# Minibinder variants against a Moritella periplasmic protein

The target is a periplasmic protein from Moritella.

Target sequence: MSKWLTAGVSIISIAAVGYFNVFYQPQQDLNRIQFPLQQDCRVNQQECQVQLTPDQTISLSITPFNAKPMTPLSVNLNGTKIDNASISINGVNMTMPGFPTSLKAIKKDKYQAETALAICILGEMLWQADLTVTVAGQPYLIPFQFTTTTH

Starting minibinder: SNAEMRRIVKRIYESLMLASMQMIHQTMRDIREAEEEGDKEAEREARAKIEDIKVMMLTLQAEYQRLMAALA

This is the structural model for those sequences.
Amino acid sequence: MSKWLTAGVSIISIAAVGYFNVFYQPQQDLNRIQFPLQQDCRVNQQECQVQLTPDQTISLSITPFNAKPMTPLSVNLNGTKIDNASISINGVNMTMPGFPTSLKAIKKDKYQAETALAICILGEMLWQADLTVTVAGQPYLIPFQFTTTTH
Amino acid sequence: SNAEMRRIVKRIYESLMLASMQMIHQTMRDIREAEEEGDKEAEREARAKIEDIKVMMLTLQAEYQRLMAALA
């Protein structure tokens, strides 16, 4: 008799914890600082700097500058105390799903990933690059936008 | 309903475009490996594959636009 009551309470507790974690998730508010869209700089035209804190600045570029779609690209991230970084590049004016790509350390304070951008039937594509970076233990999400053309 | 069909067509399109992007990334790796090995025939084949993927992606985009307009 008591074994079944104990098992019933345990199952309910596990379900409550699982439900609580799925529907009551404060970690989204605690895990990541969301930056505003960096509208004044195009990462495929110049190196773009973002000041995360008074002491910490990062920069992002996508090279070669002004590269055409369907060619090899490098995503270049500079910054101190970077624990990890990834980038996802998605289409804005036409649905072009991206997937997260990890940036790998190539030397001190420099991180790189190789990628490519899809061609757009409309001839011009607006992209959003979402940089996820953890700096000195604090995660950030920093969105950038830029365009590519087929000509 | 058209609304249900639009959602289905969009999901299929997104899956196909994601697969196409994965093929681009793999083919870019194949080009790099062929260059490192000095295998010019493999490099040529991989670069030709990029052009085939480009045509496929443009075709998918055109068909997606046509279907979504028909289902509007």

All structures and binding outcomes here come from prediction, and none has been measured.

## M28E

The binder's M28, on helix 1, lies against target residues M70, T71, P72 and A116. The edit swaps it for glutamate.

The M28E variant probably binds far worse than the starting design. No reliable complex is predicted, so there are no new contacts to inspect. The likely problem is the cost of burying a negative charge against a mostly nonpolar patch. The starting design remains the incumbent, meaning the best design so far.

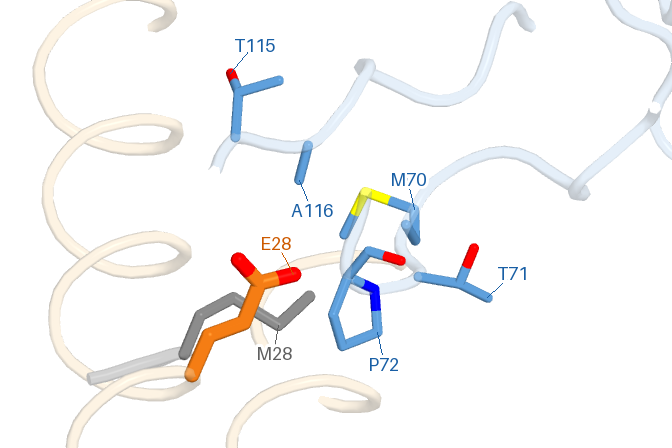
M28E, with the old side chain in gray, the new one in orange, and target M70, T71, P72, T115 and A116 in blue. Each close-up shows one of several predicted models, with close polar atoms joined by dashes; the description keeps to bonds found in a majority of the models.

## I53F

On helix 2, the binder's I53 only grazes target M70. Changing it to phenylalanine is predicted to leave binding about as strong as the incumbent's. The ring also just brushes M70, so the extra bulk apparently finds no useful surface. I53 stays.

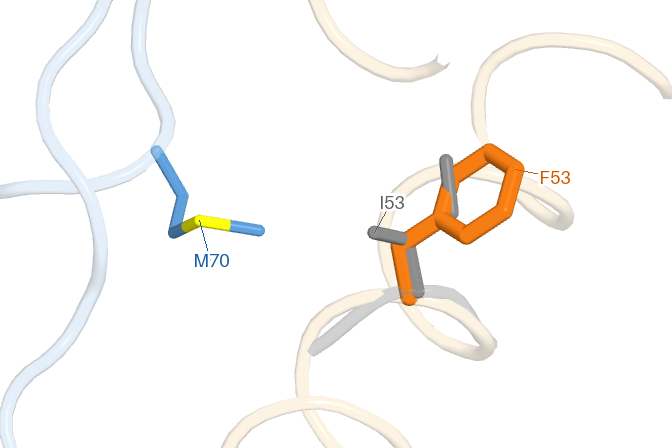
I53F near target M70, with the old binder laid onto the new pose.

## Y13A

The binder's Y13, on helix 1, rests on target T95 and hydrogen-bonds to its backbone. With alanine here, predicted affinity falls far below the incumbent's, and the binder can no longer be placed with confidence. Alanine has neither the ring nor the hydroxyl, which suggests that tyrosine is an anchor without telling us which part matters more. Y13 is retained.

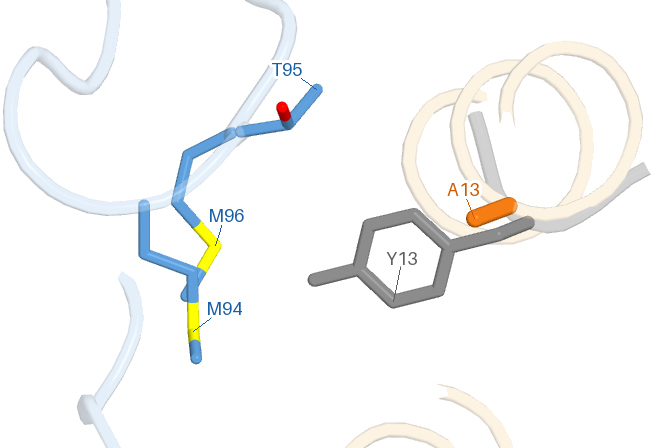
Y13A beside target M94, T95 and M96, with the variant laid onto the earlier design's pose.

## M57F

The binder's M57, on helix 2, contacts target M70 and A118. Replacing it with phenylalanine is predicted to lower affinity. The ring touches the same residues, so the contacts alone do not explain the drop. A rigid aromatic may fit this space less comfortably than a flexible chain. The edit is dropped.

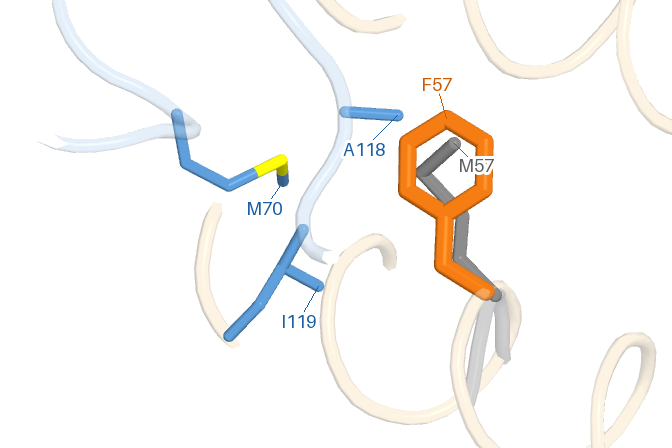
M57F with target M70, A118 and I119, the old binder superposed on the new pose.

## L18M

On helix 1, the binder's L18 sits against target P97 and F99. Judged against the incumbent, L18M confers no real change in modelled binding. Methionine reaches both residues too, and seems to serve as an equivalent hydrophobic filler. The incumbent keeps its leucine.

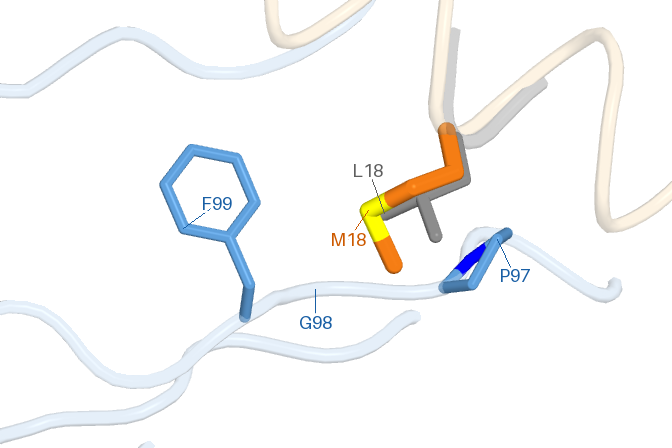
L18M against target P97, G98 and F99.

## I24L

The binder's I24, on helix 1, touches target M70. When the leucine variant is compared with the incumbent, its predicted binding comes out better.

L24 keeps the M70 contact and also reaches target A116. Leucine is the same size as isoleucine but branches farther from the backbone, which plausibly helps it span the two residues. It also tends to suit a helix better. I24L is carried forward.

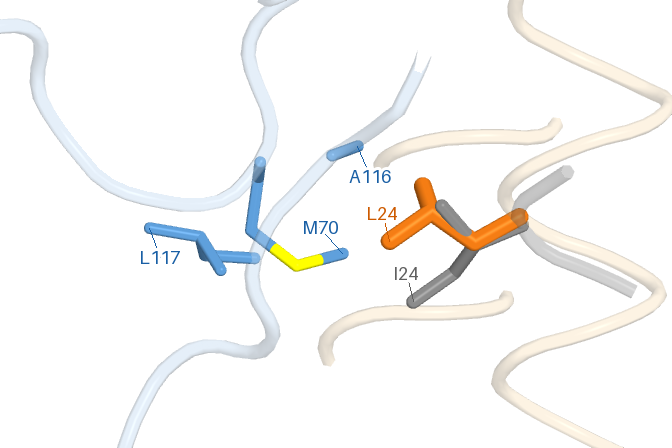
I24L with target M70, A116 and L117.

## M57Q

This edit puts glutamine in place of the binder's M57, which lies on target M70 and A118. The variant is expected to bind better than the incumbent.

Q57 keeps both contacts and adds a hydrogen bond to the backbone of target I119. Elsewhere, binder E14 and L18 gain contact around target P97, while binder H25 loses interactions with target F99 and T115, and binder I50 eases off M70. Taken with M57F, this suggests that the site suits a slender chain with a polar tip. M57Q joins I24L in the incumbent.

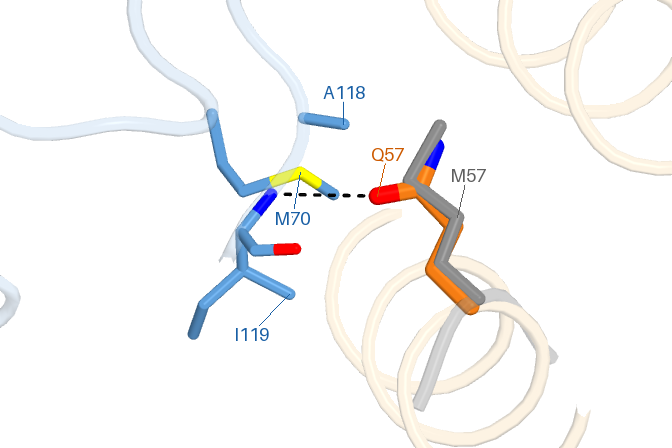
M57Q beside target M70, A118 and I119.

## I50S

In the incumbent, I50 on helix 2 makes only glancing contact with target M70. Serine here is predicted to leave the binder about equally potent. Its contact with M70 is just as marginal, and helix 1 gains some contacts while losing others. Position 50 appears to contribute little, and the edit is not kept.

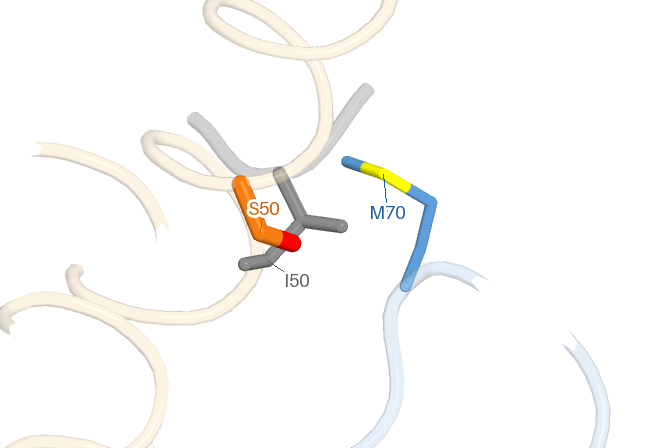
I50S near target M70.

## M17Q and L18K

Two helix 1 residues change together: M17, which touches target P97, and L18, which covers target P97, G98 and F99. For this variant, computed affinity falls relative to the incumbent.

Q17 contacts target M96 and P97, while K18 retains only P97. Binder M21 also shifts from target A116 and L117 toward M96. Putting polar and charged groups over this nonpolar loop is a plausible cause, but neither edit can be blamed alone. Both are discarded.

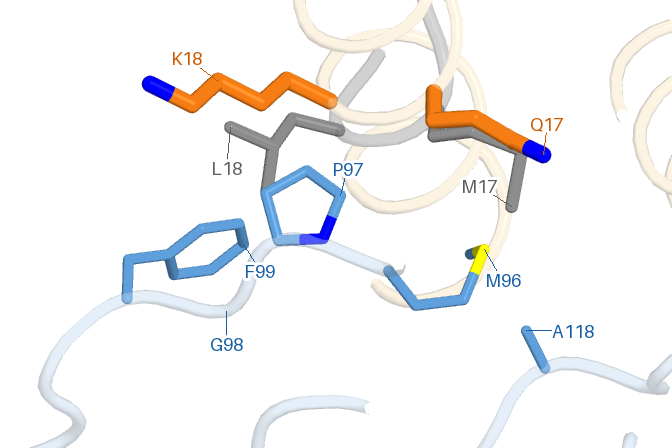
M17Q and L18K with target M96, P97, G98, F99 and A118.

## Q22V

The binder's Q22, on helix 1, leans on target F99. The Q22V variant is predicted to preserve affinity. Valine touches F99 as well, so making this contact more hydrophobic seems to offer no advantage. Q22 stays.

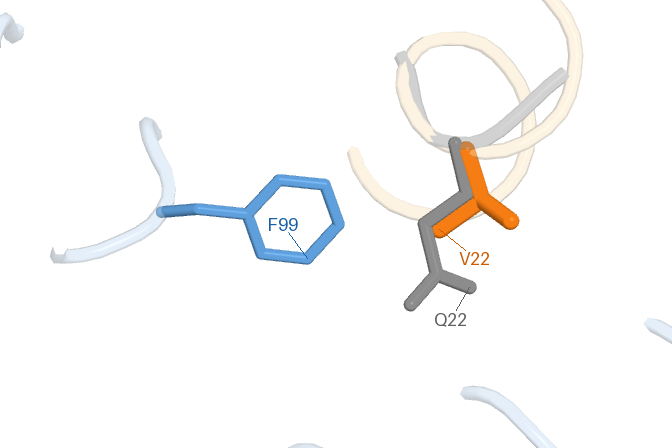
Q22V beside target F99, with the old binder laid onto the new pose.

## M28L

Here leucine replaces the binder's M28, which spans target M70, T71, P72 and A116. Against the incumbent, M28L confers improved binding in the prediction.

L28 contacts only P72, and binder M21 loses target A116, so the contacts do not account for the gain. Leucine may help by keeping the site nonpolar, unlike glutamate, while having less flexibility to lose on binding than methionine. M28L enters the incumbent.

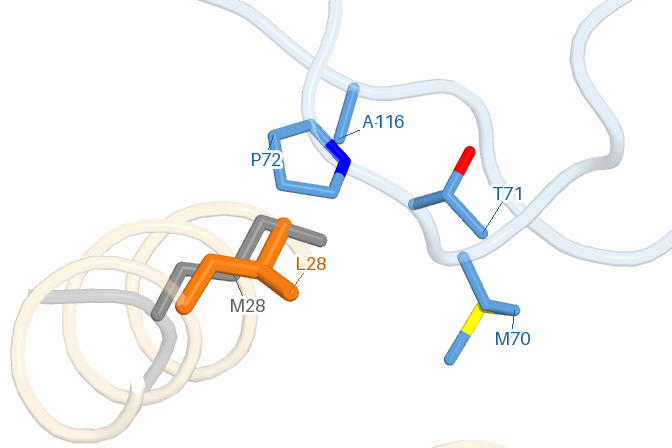
M28L against target M70, T71, P72 and A116.

## Q65L

Toward the end of helix 2, the binder's Q65 meets target M94. With leucine there, modelled binding is judged equivalent to the incumbent's. L65 keeps the M94 contact, which may be too peripheral for its polarity to matter. The edit is set aside.

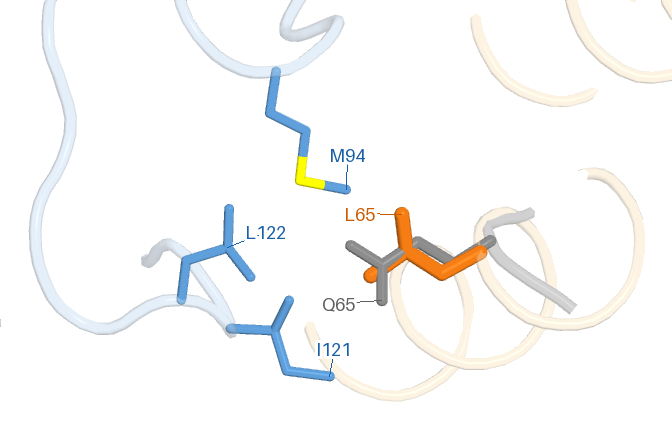
Q65L with target M94, I121 and L122.

## I50K

The binder's I50 rests on target M70 in the current incumbent. The I50K variant probably binds about equally well. Lysine keeps that contact and adds a hydrogen bond to the M70 backbone. If that bond is exposed, it may do little more than replace one to water. I50 remains.

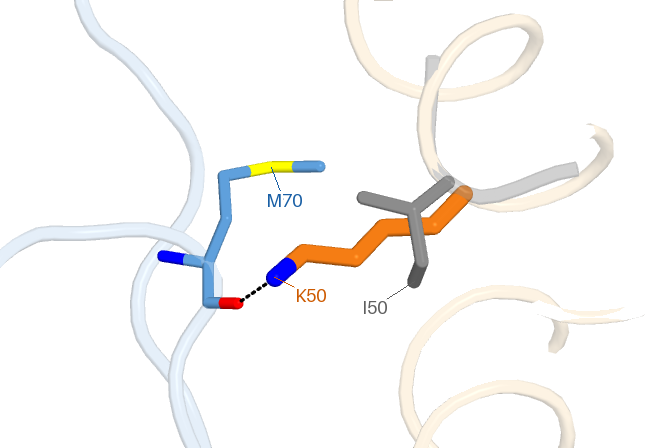
I50K near target M70, the old binder superposed on the new pose.

## L18I and H25L

Both edits are on helix 1, where L18 contacts target P97, G98 and F99, and H25 contacts target T115. Together they are predicted to make the binder more potent than the incumbent.

I18 touches only P97, while L25 covers target F99, T115 and A116. Binder M21 gains F99 and A116, as binder Q22 leaves F99 and binder Q65 leaves target M94. A more continuous hydrophobic surface around F99 could explain the gain, though neither edit is tested alone. Both are carried forward.

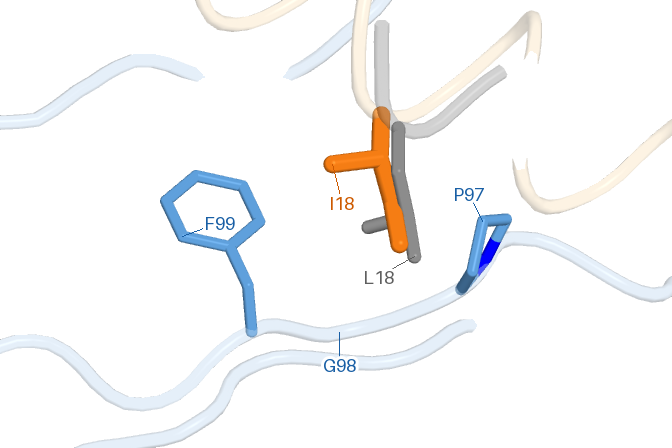
L18I beside target P97, G98 and F99.

## L58I

On helix 2, the binder's L58 nestles against target I119 and I121. For the isoleucine variant, predicted affinity stays level. I58 holds both contacts, although binder I50 slips off target M70. This patch seems to accept either branching pattern, and L58 is kept.

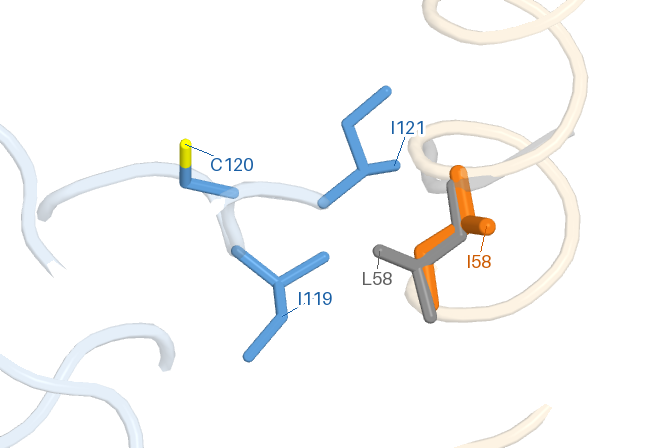
L58I with target I119, C120 and I121.

## I50K in the I18/L25 background

Lysine again replaces the binder's I50, which still lies against target M70, now with I18 and L25 in place. The edit is computed to be affinity-preserving.

K50 again touches M70 and hydrogen-bonds to its backbone, while binder L24 loses target A116 and binder I53 loses M70. Together with I50S, this points to a tolerant position. The incumbent is unchanged.

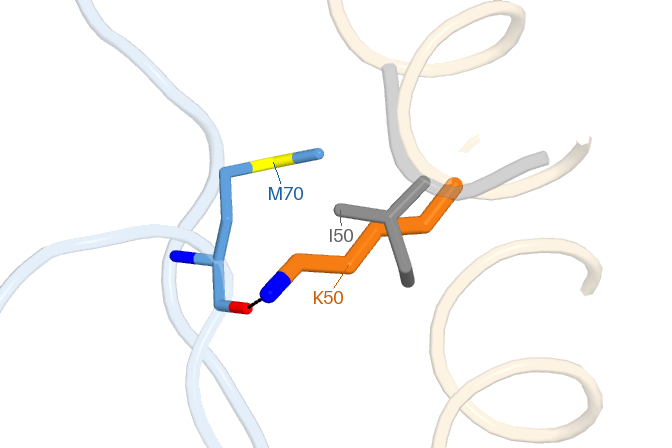
I50K beside target M70.

## L28F

The incumbent's L28 now contacts target T71 and P72. Exchanging it for phenylalanine confers no appreciable change in predicted binding.

F28 adds target M70 and A116, and binder Q57 gains M70. However, binder L24 and L25 lose A116, and binder I50 loses M70. The ring may mostly be taking over surface that its neighbors already covered. L28 stays.

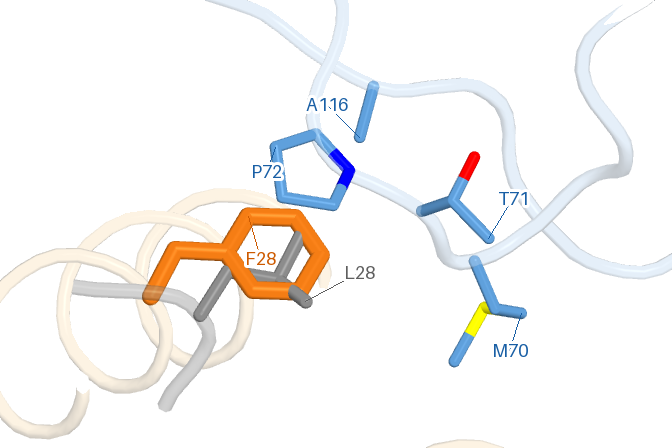
L28F against target M70, T71, P72 and A116.

## K10M

The binder's K10, early in helix 1, only skims target T95. Compared with the incumbent, the K10M variant has equivalent modelled binding. Methionine makes no consistent contact with the target, suggesting that this position lies outside the working interface. The edit is not adopted.

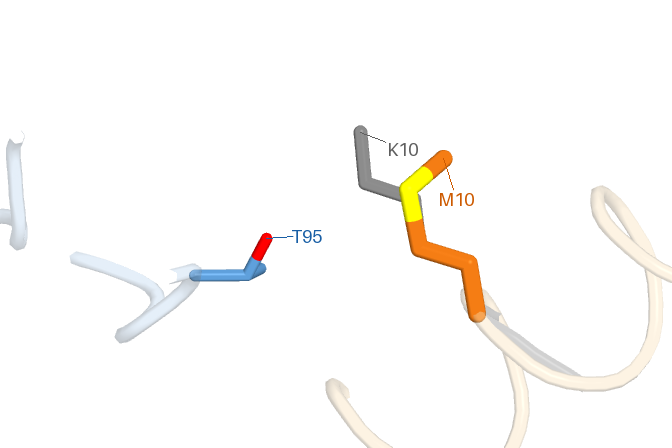
K10M near target T95.

## Q61M

The binder's Q61, on helix 2, sits among target M94, M96 and I121 and hydrogen-bonds to the backbone of target I119 and I121. The Q61M variant is expected to bind worse than the incumbent.

Methionine touches all of those residues but cannot replace the amide's hydrogen bonds, which is the likely cost. Binder E14 also loses target T95, and binder I50 and K54 lose target M70. Q61 is retained.

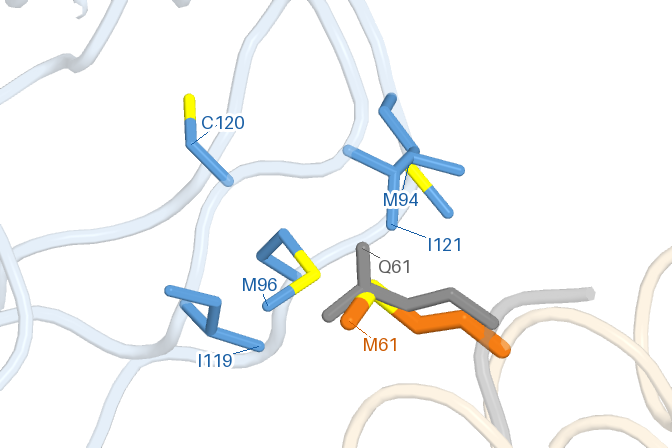
Q61M with target M94, M96, I119, C120 and I121.

## The resulting design

The best design overall carries L18I, I24L, H25L, M28L and M57Q. It is predicted to bind far better than the starting design, and its interface is modelled with confidence.

Final sequence: SNAEMRRIVKRIYESLMIASMQMLLQTLRDIREAEEEGDKEAEREARAKIEDIKVMQLTLQAEYQRLMAALA

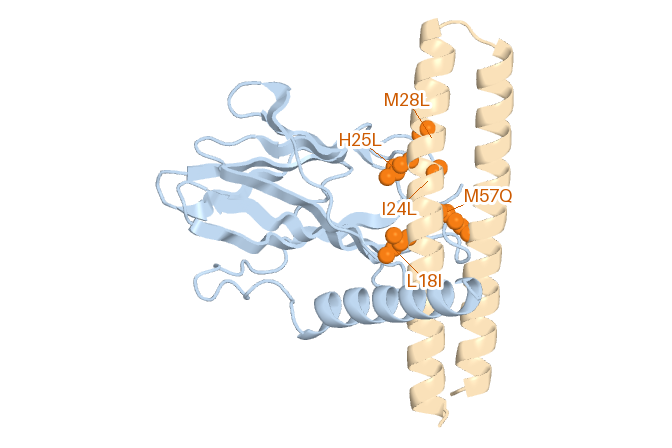
The whole final complex, with the target in pale blue, the binder in pale orange, and side chains that differ from the start as orange spheres.

## What this target wants from a binder

The predictions favor a hydrophobic face supported by hydrogen bonds to the backbone of the target's loops. Keep binder Y13 for target T95, Q57 for target I119, and Q61 for target I119 and I121.

On helix 1, the favored side chains are medium-sized and aliphatic: L24 against target M70 and A116, L28 against target T71 and P72, and the I18/L25 pair across target P97, F99, T115 and A116. On helix 2, either leucine or isoleucine at position 58 covers target I119 and I121. Binder M21 lies across target F99 and A116 to A118, and binder R32 forms a salt bridge with target E114, but neither is tested by an edit.

The predictions argue against glutamate at binder position 28, alanine at 13, phenylalanine at 57, methionine at 61, and the Q17/K18 combination. Positions 10, 22, 50, 53 and 65 tolerate the substitutions tried without benefiting from them. Extra contacts alone, as with F28 or K50, need not improve predicted binding.